Designing a minibinder against flavodoxin

Target sequence (flavodoxin): MKTLVVVYSRTGNTLSVAKRIANELDVDLEVIEDKTKRKGILGFLRSGYESVRKKVPAIVEPKHNPKDFDLVIIGTPIWAGGMSSPVRAYLLRFRGQFRHVAFFATSAGGGHDKALGEMAELAAAKPLAKVDISLNQLRSGNRVEPLRIFIEAIRSQKL

Starting minibinder sequence: SDRDERLRILLEAFAGYVAENPGLSEDEARRAFLEAARVYGRRLDPSDPSLLDEAMAVFRRVRR

In silico complex, binder last:
Amino acid sequence: MKTLVVVYSRTGNTLSVAKRIANELDVDLEVIEDKTKRKGILGFLRSGYESVRKKVPAIVEPKHNPKDFDLVIIGTPIWAGGMSSPVRAYLLRFRGQFRHVAFFATSAGGGHDKALGEMAELAAAKPLAKVDISLNQLRSGNRVEPLRIFIEAIRSQKL
Amino acid sequence: SDRDERLRILLEAFAGYVAENPGLSEDEARRAFLEAARVYGRRLDPSDPSLLDEAMAVFRRVRR
Repeated sequence: MKTLVVVYSRTGNTLSVAKRIANELDVDLEVIEDKTKRKGILGFLRSGYESVRKKVPAIVEPKHNPKDFDLVIIGTPIWAGGMSSPVRAYLLRFRGQFRHVAFFATSAGGGHDKALGEMAELAAAKPLAKVDISLNQLRSGNRVEPLRIFIEAIRSQKL
Repeated sequence: SDRDERLRILLEAFAGYVAENPGLSEDEARRAFLEAARVYGRRLDPSDPSLLDEAMAVFRRVRR
């Protein structure tokens, strides 16, 4: 099963999860690049606003086409309860072009199934697996059991 | 409500900013929060001391 991991990350937490998934599955990783300045307190504020208002920012054209893959695994940080606006832009850009998808999210507190459900609607594809991982789980150094379960679910689907 | 939504966004943005900037002093964090509150929190009362107290509690929690 030809698989691509796609991620947006502002602070590196979501990227670190994406790198672990790509390494464990031995697959390529693409990072979504957007043109919006998101540093500093006003950049963080803009980012939260964009998520709440469901804005679609300009992104750099991705290098990979989802049509060339059997599975695209898409990761987002959670901003103000929703997917990051660059991931929204990515999903809309390629809506209807995904064969299979899986989703992961990073959040301060977890419990963002609604955001993961919205990603499915935008992608026009039902995910094979989805997971929301809290920053506390990542920072504690504990084994990230939800991530292990997510990766195993994907491996099982390759039958 | 719009007020609750704005407060949530403001505090989440502040928490993320503090987390990304480990060298940020308490005074710098306070100034950054007040700047963000002026821009985004116009339906919040920025002179309300409980608002800044809540923000600084977030700062200390993140910095711990």

All structures and binding outcomes described here were predicted by computer, and none was measured in an experiment.

1. The first mutant had valine in place of Ala13, a residue on the binder's first helix that lay against the target's Phe44 and Leu45. It was expected to be a weaker binder than the starting design, which remained the parent sequence (the best design so far). No reliable bound arrangement emerged, possibly because valine branches close to the backbone and fitted poorly where a methyl group had sat.

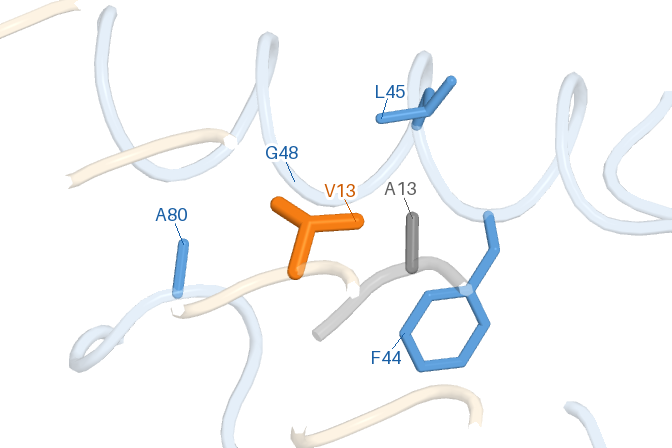
Valine in place of binder Ala13, with the old side chain in gray, the new one in orange, and target Phe44, Leu45, Gly48 and Ala80 in blue. Throughout, dashed lines are the polar contacts of just the one model drawn; the description keeps to bonds found in a majority of the models.

2. On the binder's second helix, phenylalanine went in place of Tyr40, which rested on target Leu45. This mutant was expected to be a stronger binder and became the parent sequence. Phe40 touched the same leucine, so the contacts did not explain the gain. One possibility is that the tyrosine hydroxyl was poorly suited to these nonpolar surroundings.

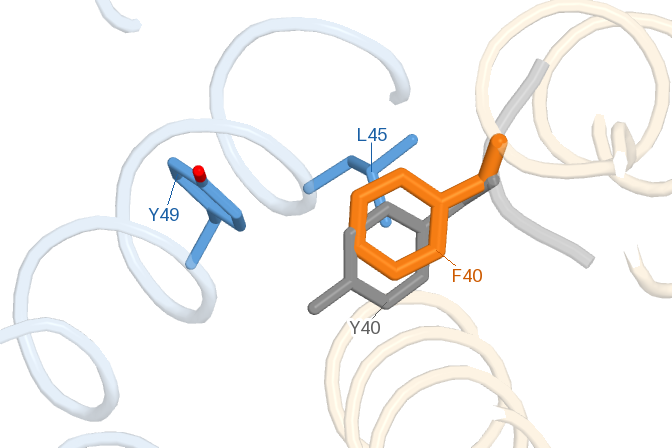
Phenylalanine in place of binder Tyr40, beside target Leu45 and Tyr49.

3. Four changes came together on the first helix: leucine in place of Ile9, lysine in place of Glu12, arginine in place of Ala13 and glutamine in place of Glu20. Ile9 had touched target Gly48, Tyr49 and Val52, and Glu12 had grazed target Ala80 and Gly81. Ala13 had met target Phe44 and Leu45, and Glu20 target Thr11 and Phe44. The prediction was for a weaker binder, and the set was dropped. The binder shifted, leaving Leu9 and Lys12 without lasting contacts and bringing its Phe40 against target Leu42. Arg13 touched target Leu45, while Gln20 lay on target Phe44 and hydrogen-bonded to Arg10. Losing the contacts at position 9 may have mattered, but no single change could be blamed.

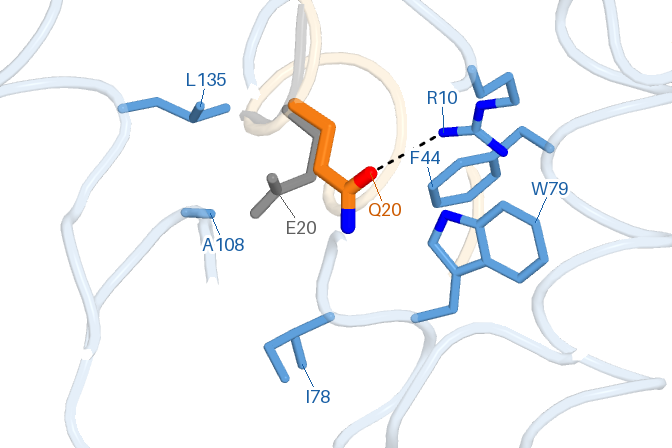
Glutamine in place of binder Glu20, with the two designs superimposed, among target Arg10, Phe44, Ile78, Trp79, Ala108 and Leu135.

4. Leucine was tried in place of Ala13, the small side chain facing target Phe44 and Leu45. The mutant was expected to be a far weaker binder and was not kept. It could not be placed on the target with any certainty. Leucine would ordinarily suit such hydrophobic neighbors, so lack of room was the likelier problem.

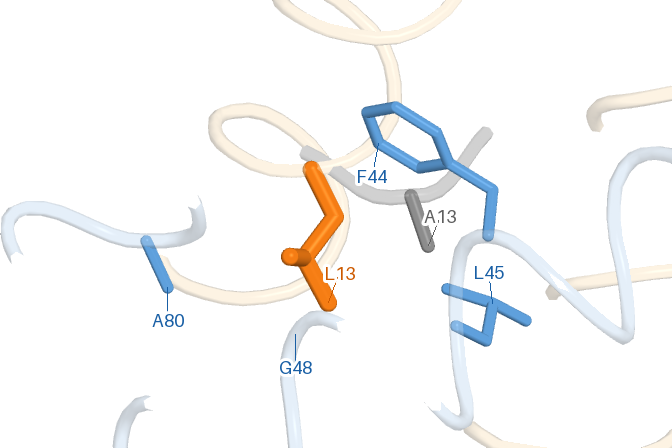
Leucine in place of binder Ala13, with target Phe44, Leu45, Gly48 and Ala80.

5. This mutant carried glutamate in place of Arg6, a first-helix residue with no consistent target contact. A much weaker binder was predicted, so arginine stayed. The binding mode became uncertain, although there had been no direct contact to lose. The charge reversal put another acid near the binder's own Asp2, Asp4 and Glu5, which might have unsettled the helix.

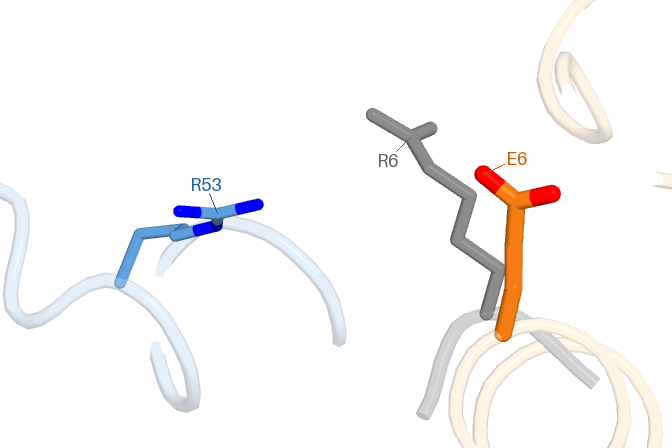
Glutamate in place of binder Arg6, overlaid on the parent's position, with target Arg53.

6. Methionine went in place of Glu35, which leaned on target Leu42 from the second helix. Binding was expected to be about the same, and the parent sequence was retained. Met35 touched Leu42 as well, which suggested that the carbon stem of glutamate already supplied what this contact needed.

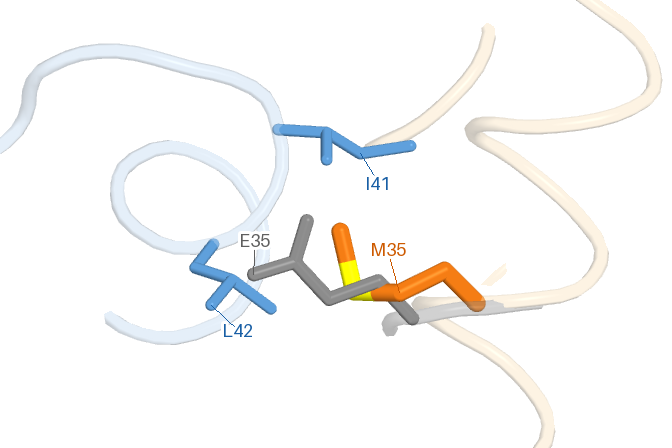
Methionine in place of binder Glu35, near target Ile41 and Leu42.

7. The next mutant combined aspartate in place of Glu12, glutamine in place of Ala13, asparagine in place of Glu20 and glycine in place of Val39. On the target, the old residues had respectively brushed Ala80 and Gly81, met Phe44 and Leu45, touched Thr11 and Phe44, and rested on Leu42. It was expected to be a weaker binder and was set aside. Asp12 hydrogen-bonded to the backbone of target Ala80, and Gln13 bonded to target Arg10 while touching Phe44, Leu45 and Gly48. However, Asn20 kept only target Thr11, and Gly39 had no stable contact. The lost packing, along with glycine's low helix propensity, may have outweighed the new hydrogen bonds.

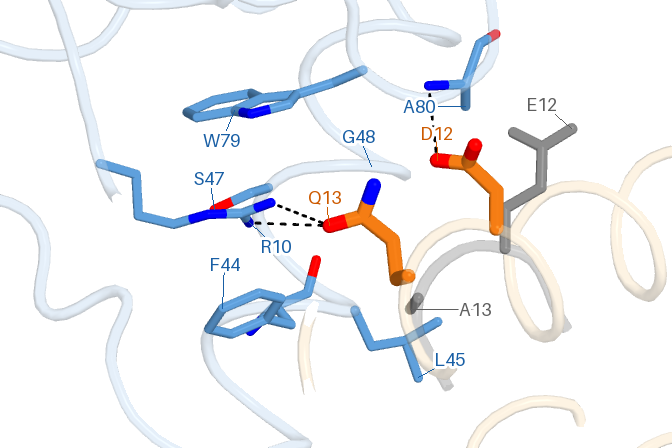
Glutamine in place of binder Ala13 and aspartate in place of Glu12, with target Arg10, Phe44, Leu45, Gly48, Trp79 and Ala80.

8. Lysine was put in place of Ala36, a second-helix residue in light contact with target Ile41, Leu42 and Leu45. The expectation was a far weaker binder, and alanine was kept. No dependable model of the complex resulted. A long, charged side chain probably had neither room nor a polar partner among those hydrophobic residues.

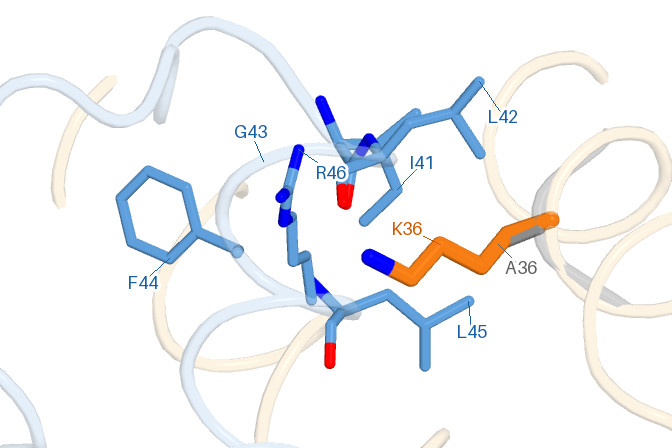
Lysine in place of binder Ala36, overlaid on the parent's position, with the target stretch from Ile41 to Arg46.

9. Arginine went in place of Tyr17, which lay across target Gly40, Ile41 and Phe44 from the first helix. This mutant was expected to be a much weaker binder and was discarded. Its position on the target was unresolved. The aromatic ring likely offered a broad nonpolar face that a flexible, charged side chain could not replace.

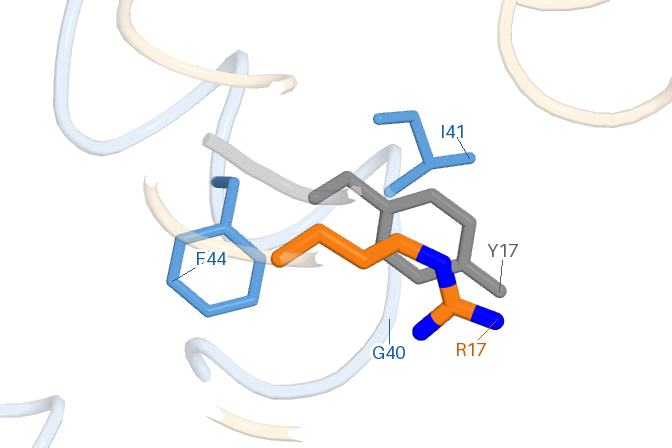
Arginine in place of binder Tyr17, beside target Gly40, Ile41 and Phe44.

10. Here the change was methionine in place of Ile9, which nestled against target Gly48, Tyr49 and Val52. A far weaker binder was expected, and the parent sequence stood. The binder moved, and Met9 made no lasting contact. Binder Ala13 also lost target Phe44, while binder Phe40 picked up target Leu42. Since methionine is hydrophobic too, the branched shape of isoleucine seemed to matter for seating the helix.

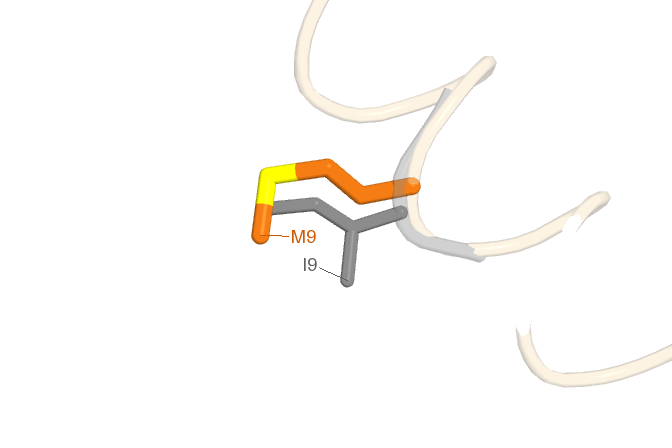
Methionine in place of binder Ile9, with the two designs superimposed and no target residue near enough to draw.

11. This mutant brought tyrosine in place of Glu12, asparagine in place of Gly16, glutamate in place of Val39 and isoleucine in place of Val62. Glu12 had only skimmed target Ala80 and Gly81, and Gly16 target Phe44. Val39 had rested on target Leu42, while Val62, on the third helix, had no regular target contact. The combination was expected to be a stronger binder, and all four changes entered the parent sequence. Tyr12 lay against target Gly48, Trp79 and Ala80, Asn16 against target Phe44, and Glu39 against target Leu42 and Leu45. Ile62 stayed out of the interface. Fuller packing at three positions plausibly helped, although the contributions could not be separated.

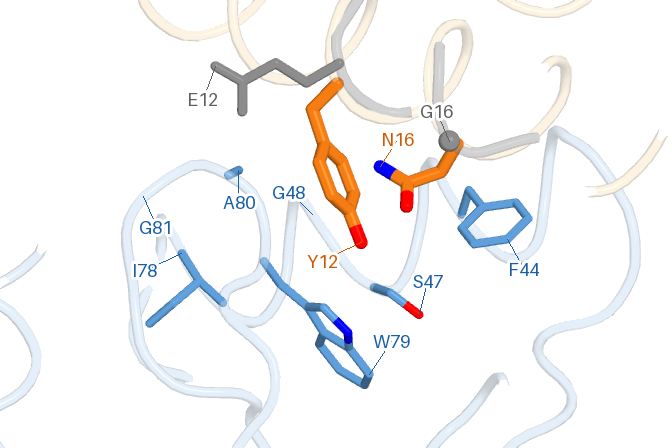
Tyrosine in place of binder Glu12 and asparagine in place of Gly16, with target Phe44, Gly48, Ile78, Trp79, Ala80 and Gly81.

12. Glutamate was tried in place of Tyr17, which in the new parent sequence touched target Gly40 and Ile41. The mutant was expected to be a far weaker binder, so tyrosine remained. No convincing complex was found. With both charges faring badly here, the likely cause was the loss of the ring or the presence of a charge, whatever its sign.

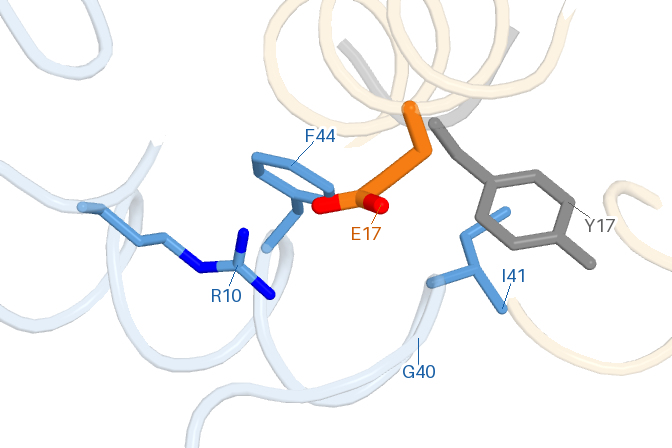
Glutamate in place of binder Tyr17, overlaid on the parent's position, with target Arg10, Gly40, Ile41 and Phe44.

13. Leucine went in place of Tyr12, whose partners on the target were Gly48, Trp79 and Ala80. A stronger binder was predicted, and this became the parent sequence. Leu12 itself touched only Ala80, but hydrogen bonds appeared elsewhere: from binder Asn16 to the backbone of target Ile78, from the backbone of binder Ala19 to target Arg139, and from binder Glu20 to target Thr11. In exchange, binder Arg8 lost its hydrogen bond to the backbone of target Ala80, and binder Ala13 lost target Phe44. The smaller side chain may have let the helix settle so that the polar groups farther along could reach their partners.

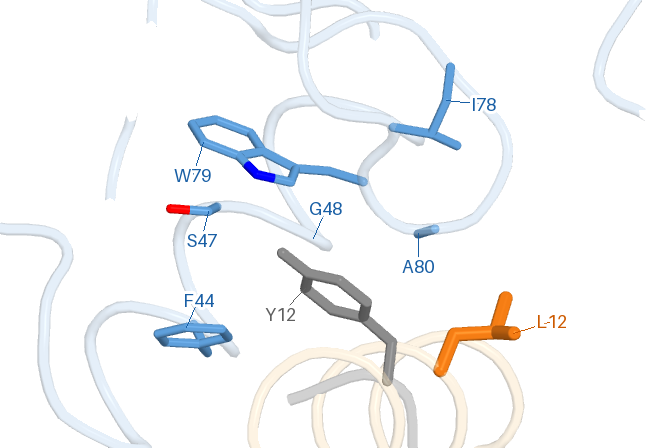
Leucine in place of binder Tyr12, among target Phe44, Ser47, Gly48, Ile78, Trp79 and Ala80.

14. The next change was glutamine in place of Glu20, which formed a salt bridge with target Arg10, hydrogen-bonded to Thr11, and lay against Thr11 and Phe44. This was expected to give a weaker binder and was not carried forward. Gln20 still touched target Phe44 and hydrogen-bonded to Thr11 and Asn13, but the salt bridge was gone, as was the bond from binder Asn16 to target Ile78. Because the two side chains are nearly the same size, the negative charge was probably what counted.

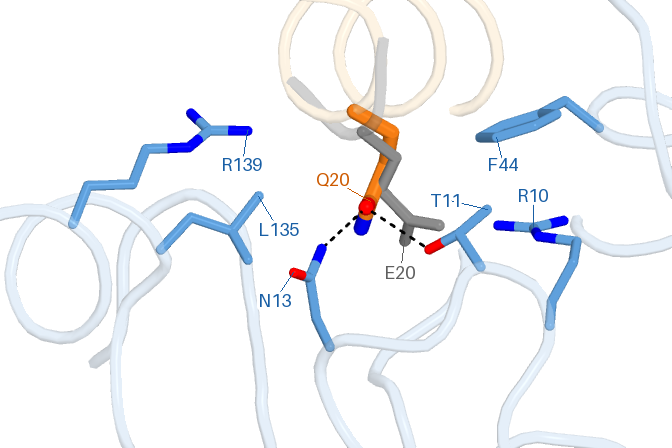
Glutamine in place of binder Glu20, with target Arg10, Thr11, Asn13, Phe44, Leu135 and Arg139.

15. Arginine was put in place of Ser47, a binder loop residue with no persistent target contact. Predicted binding was essentially unchanged, and serine was retained. Arg47 did not engage the target either. Binder Phe40 gained a contact with target Tyr49, with no evident benefit.

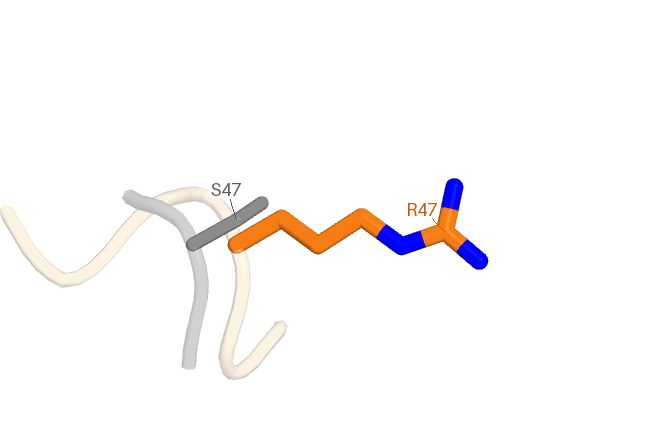
Arginine in place of binder Ser47, with no target residue near enough to draw.

16. Four changes were made at once: valine in place of Ile9, glutamine in place of Asn16, glutamate in place of Tyr17 and glutamine in place of Arg64. Ile9 had touched target Gly48, Tyr49 and Val52, and Asn16 had met target Phe44 and bonded to the Ile78 backbone. Tyr17 had covered target Gly40, Ile41 and Phe44, while Arg64, at the binder's end, had no regular partner on the target. The mutant was expected to be a much weaker binder and was dropped. It had no well-defined binding mode. Glutamate at position 17 had been very damaging alone and may have sufficed here, so little could be learned about the other three changes.

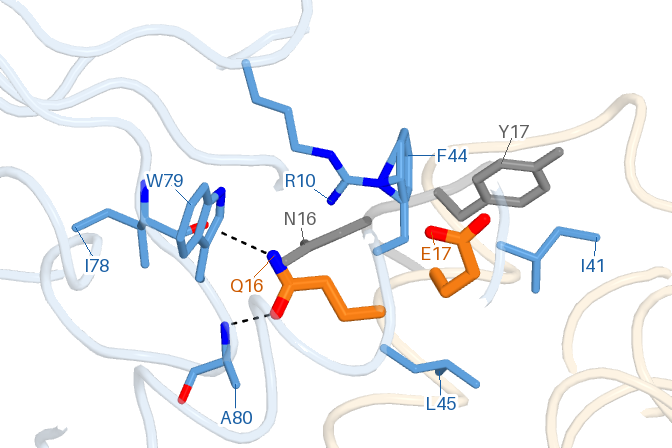
Glutamine in place of binder Asn16 and glutamate in place of Tyr17, with target Arg10, Ile41, Phe44, Leu45, Ile78, Trp79 and Ala80.

17. Tryptophan went in place of Ala13, which by now touched only target Leu45. A far weaker binder was expected, and alanine stayed. The mutant could not be positioned reliably, consistent with a space too tight for a large, rigid ring.

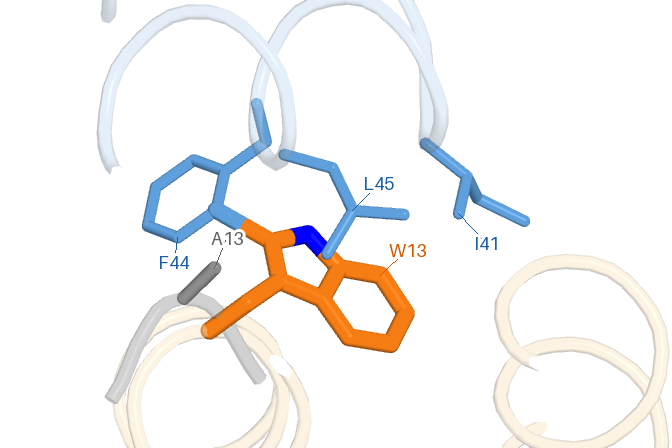
Tryptophan in place of binder Ala13, near target Ile41, Phe44 and Leu45.

The best design overall was mutant 13, which was expected to be a far stronger binder than the starting design and had a confidently modelled interface. It carried leucine in place of Glu12, asparagine in place of Gly16, glutamate in place of Val39, phenylalanine in place of Tyr40 and isoleucine in place of Val62.

Final sequence: SDRDERLRILLLAFANYVAENPGLSEDEARRAFLEAAREFGRRLDPSDPSLLDEAMAVFRRIRR

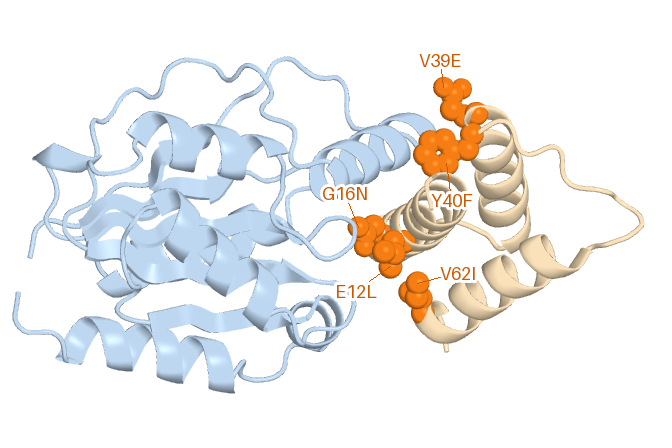
The whole final complex, with the target in pale blue, the binder in pale orange and the side chains that differ from the start as orange spheres.

Taken together, the predictions favored a binder that laid two helices against the target's largely hydrophobic helical stretch from Ile41 to Val52. On the first helix, they favored isoleucine at position 9 against target Gly48, Tyr49 and Val52, alanine at 13 against target Leu45, and tyrosine at 17 over target Gly40, Ile41 and Phe44. On the second, they favored alanine at 36 beside target Ile41 and phenylalanine at 40 on target Leu45. Positions 35 and 39 both accommodated glutamate next to target Leu42.

Around that core, the predictions preferred leucine to tyrosine at binder position 12, beside target Ala80, and a negatively charged glutamate at 20 to pair with target Arg10 and Thr11. Asparagine at 16 reached the backbone of target Ile78, although its benefit was never tested alone.

The predictions disfavored larger side chains at binder position 13, either charge at 17, lysine at 36 and even the seemingly mild methionine at 9. They also disfavored reversing the charge of binder Arg6, even though it made no consistent contact with the target.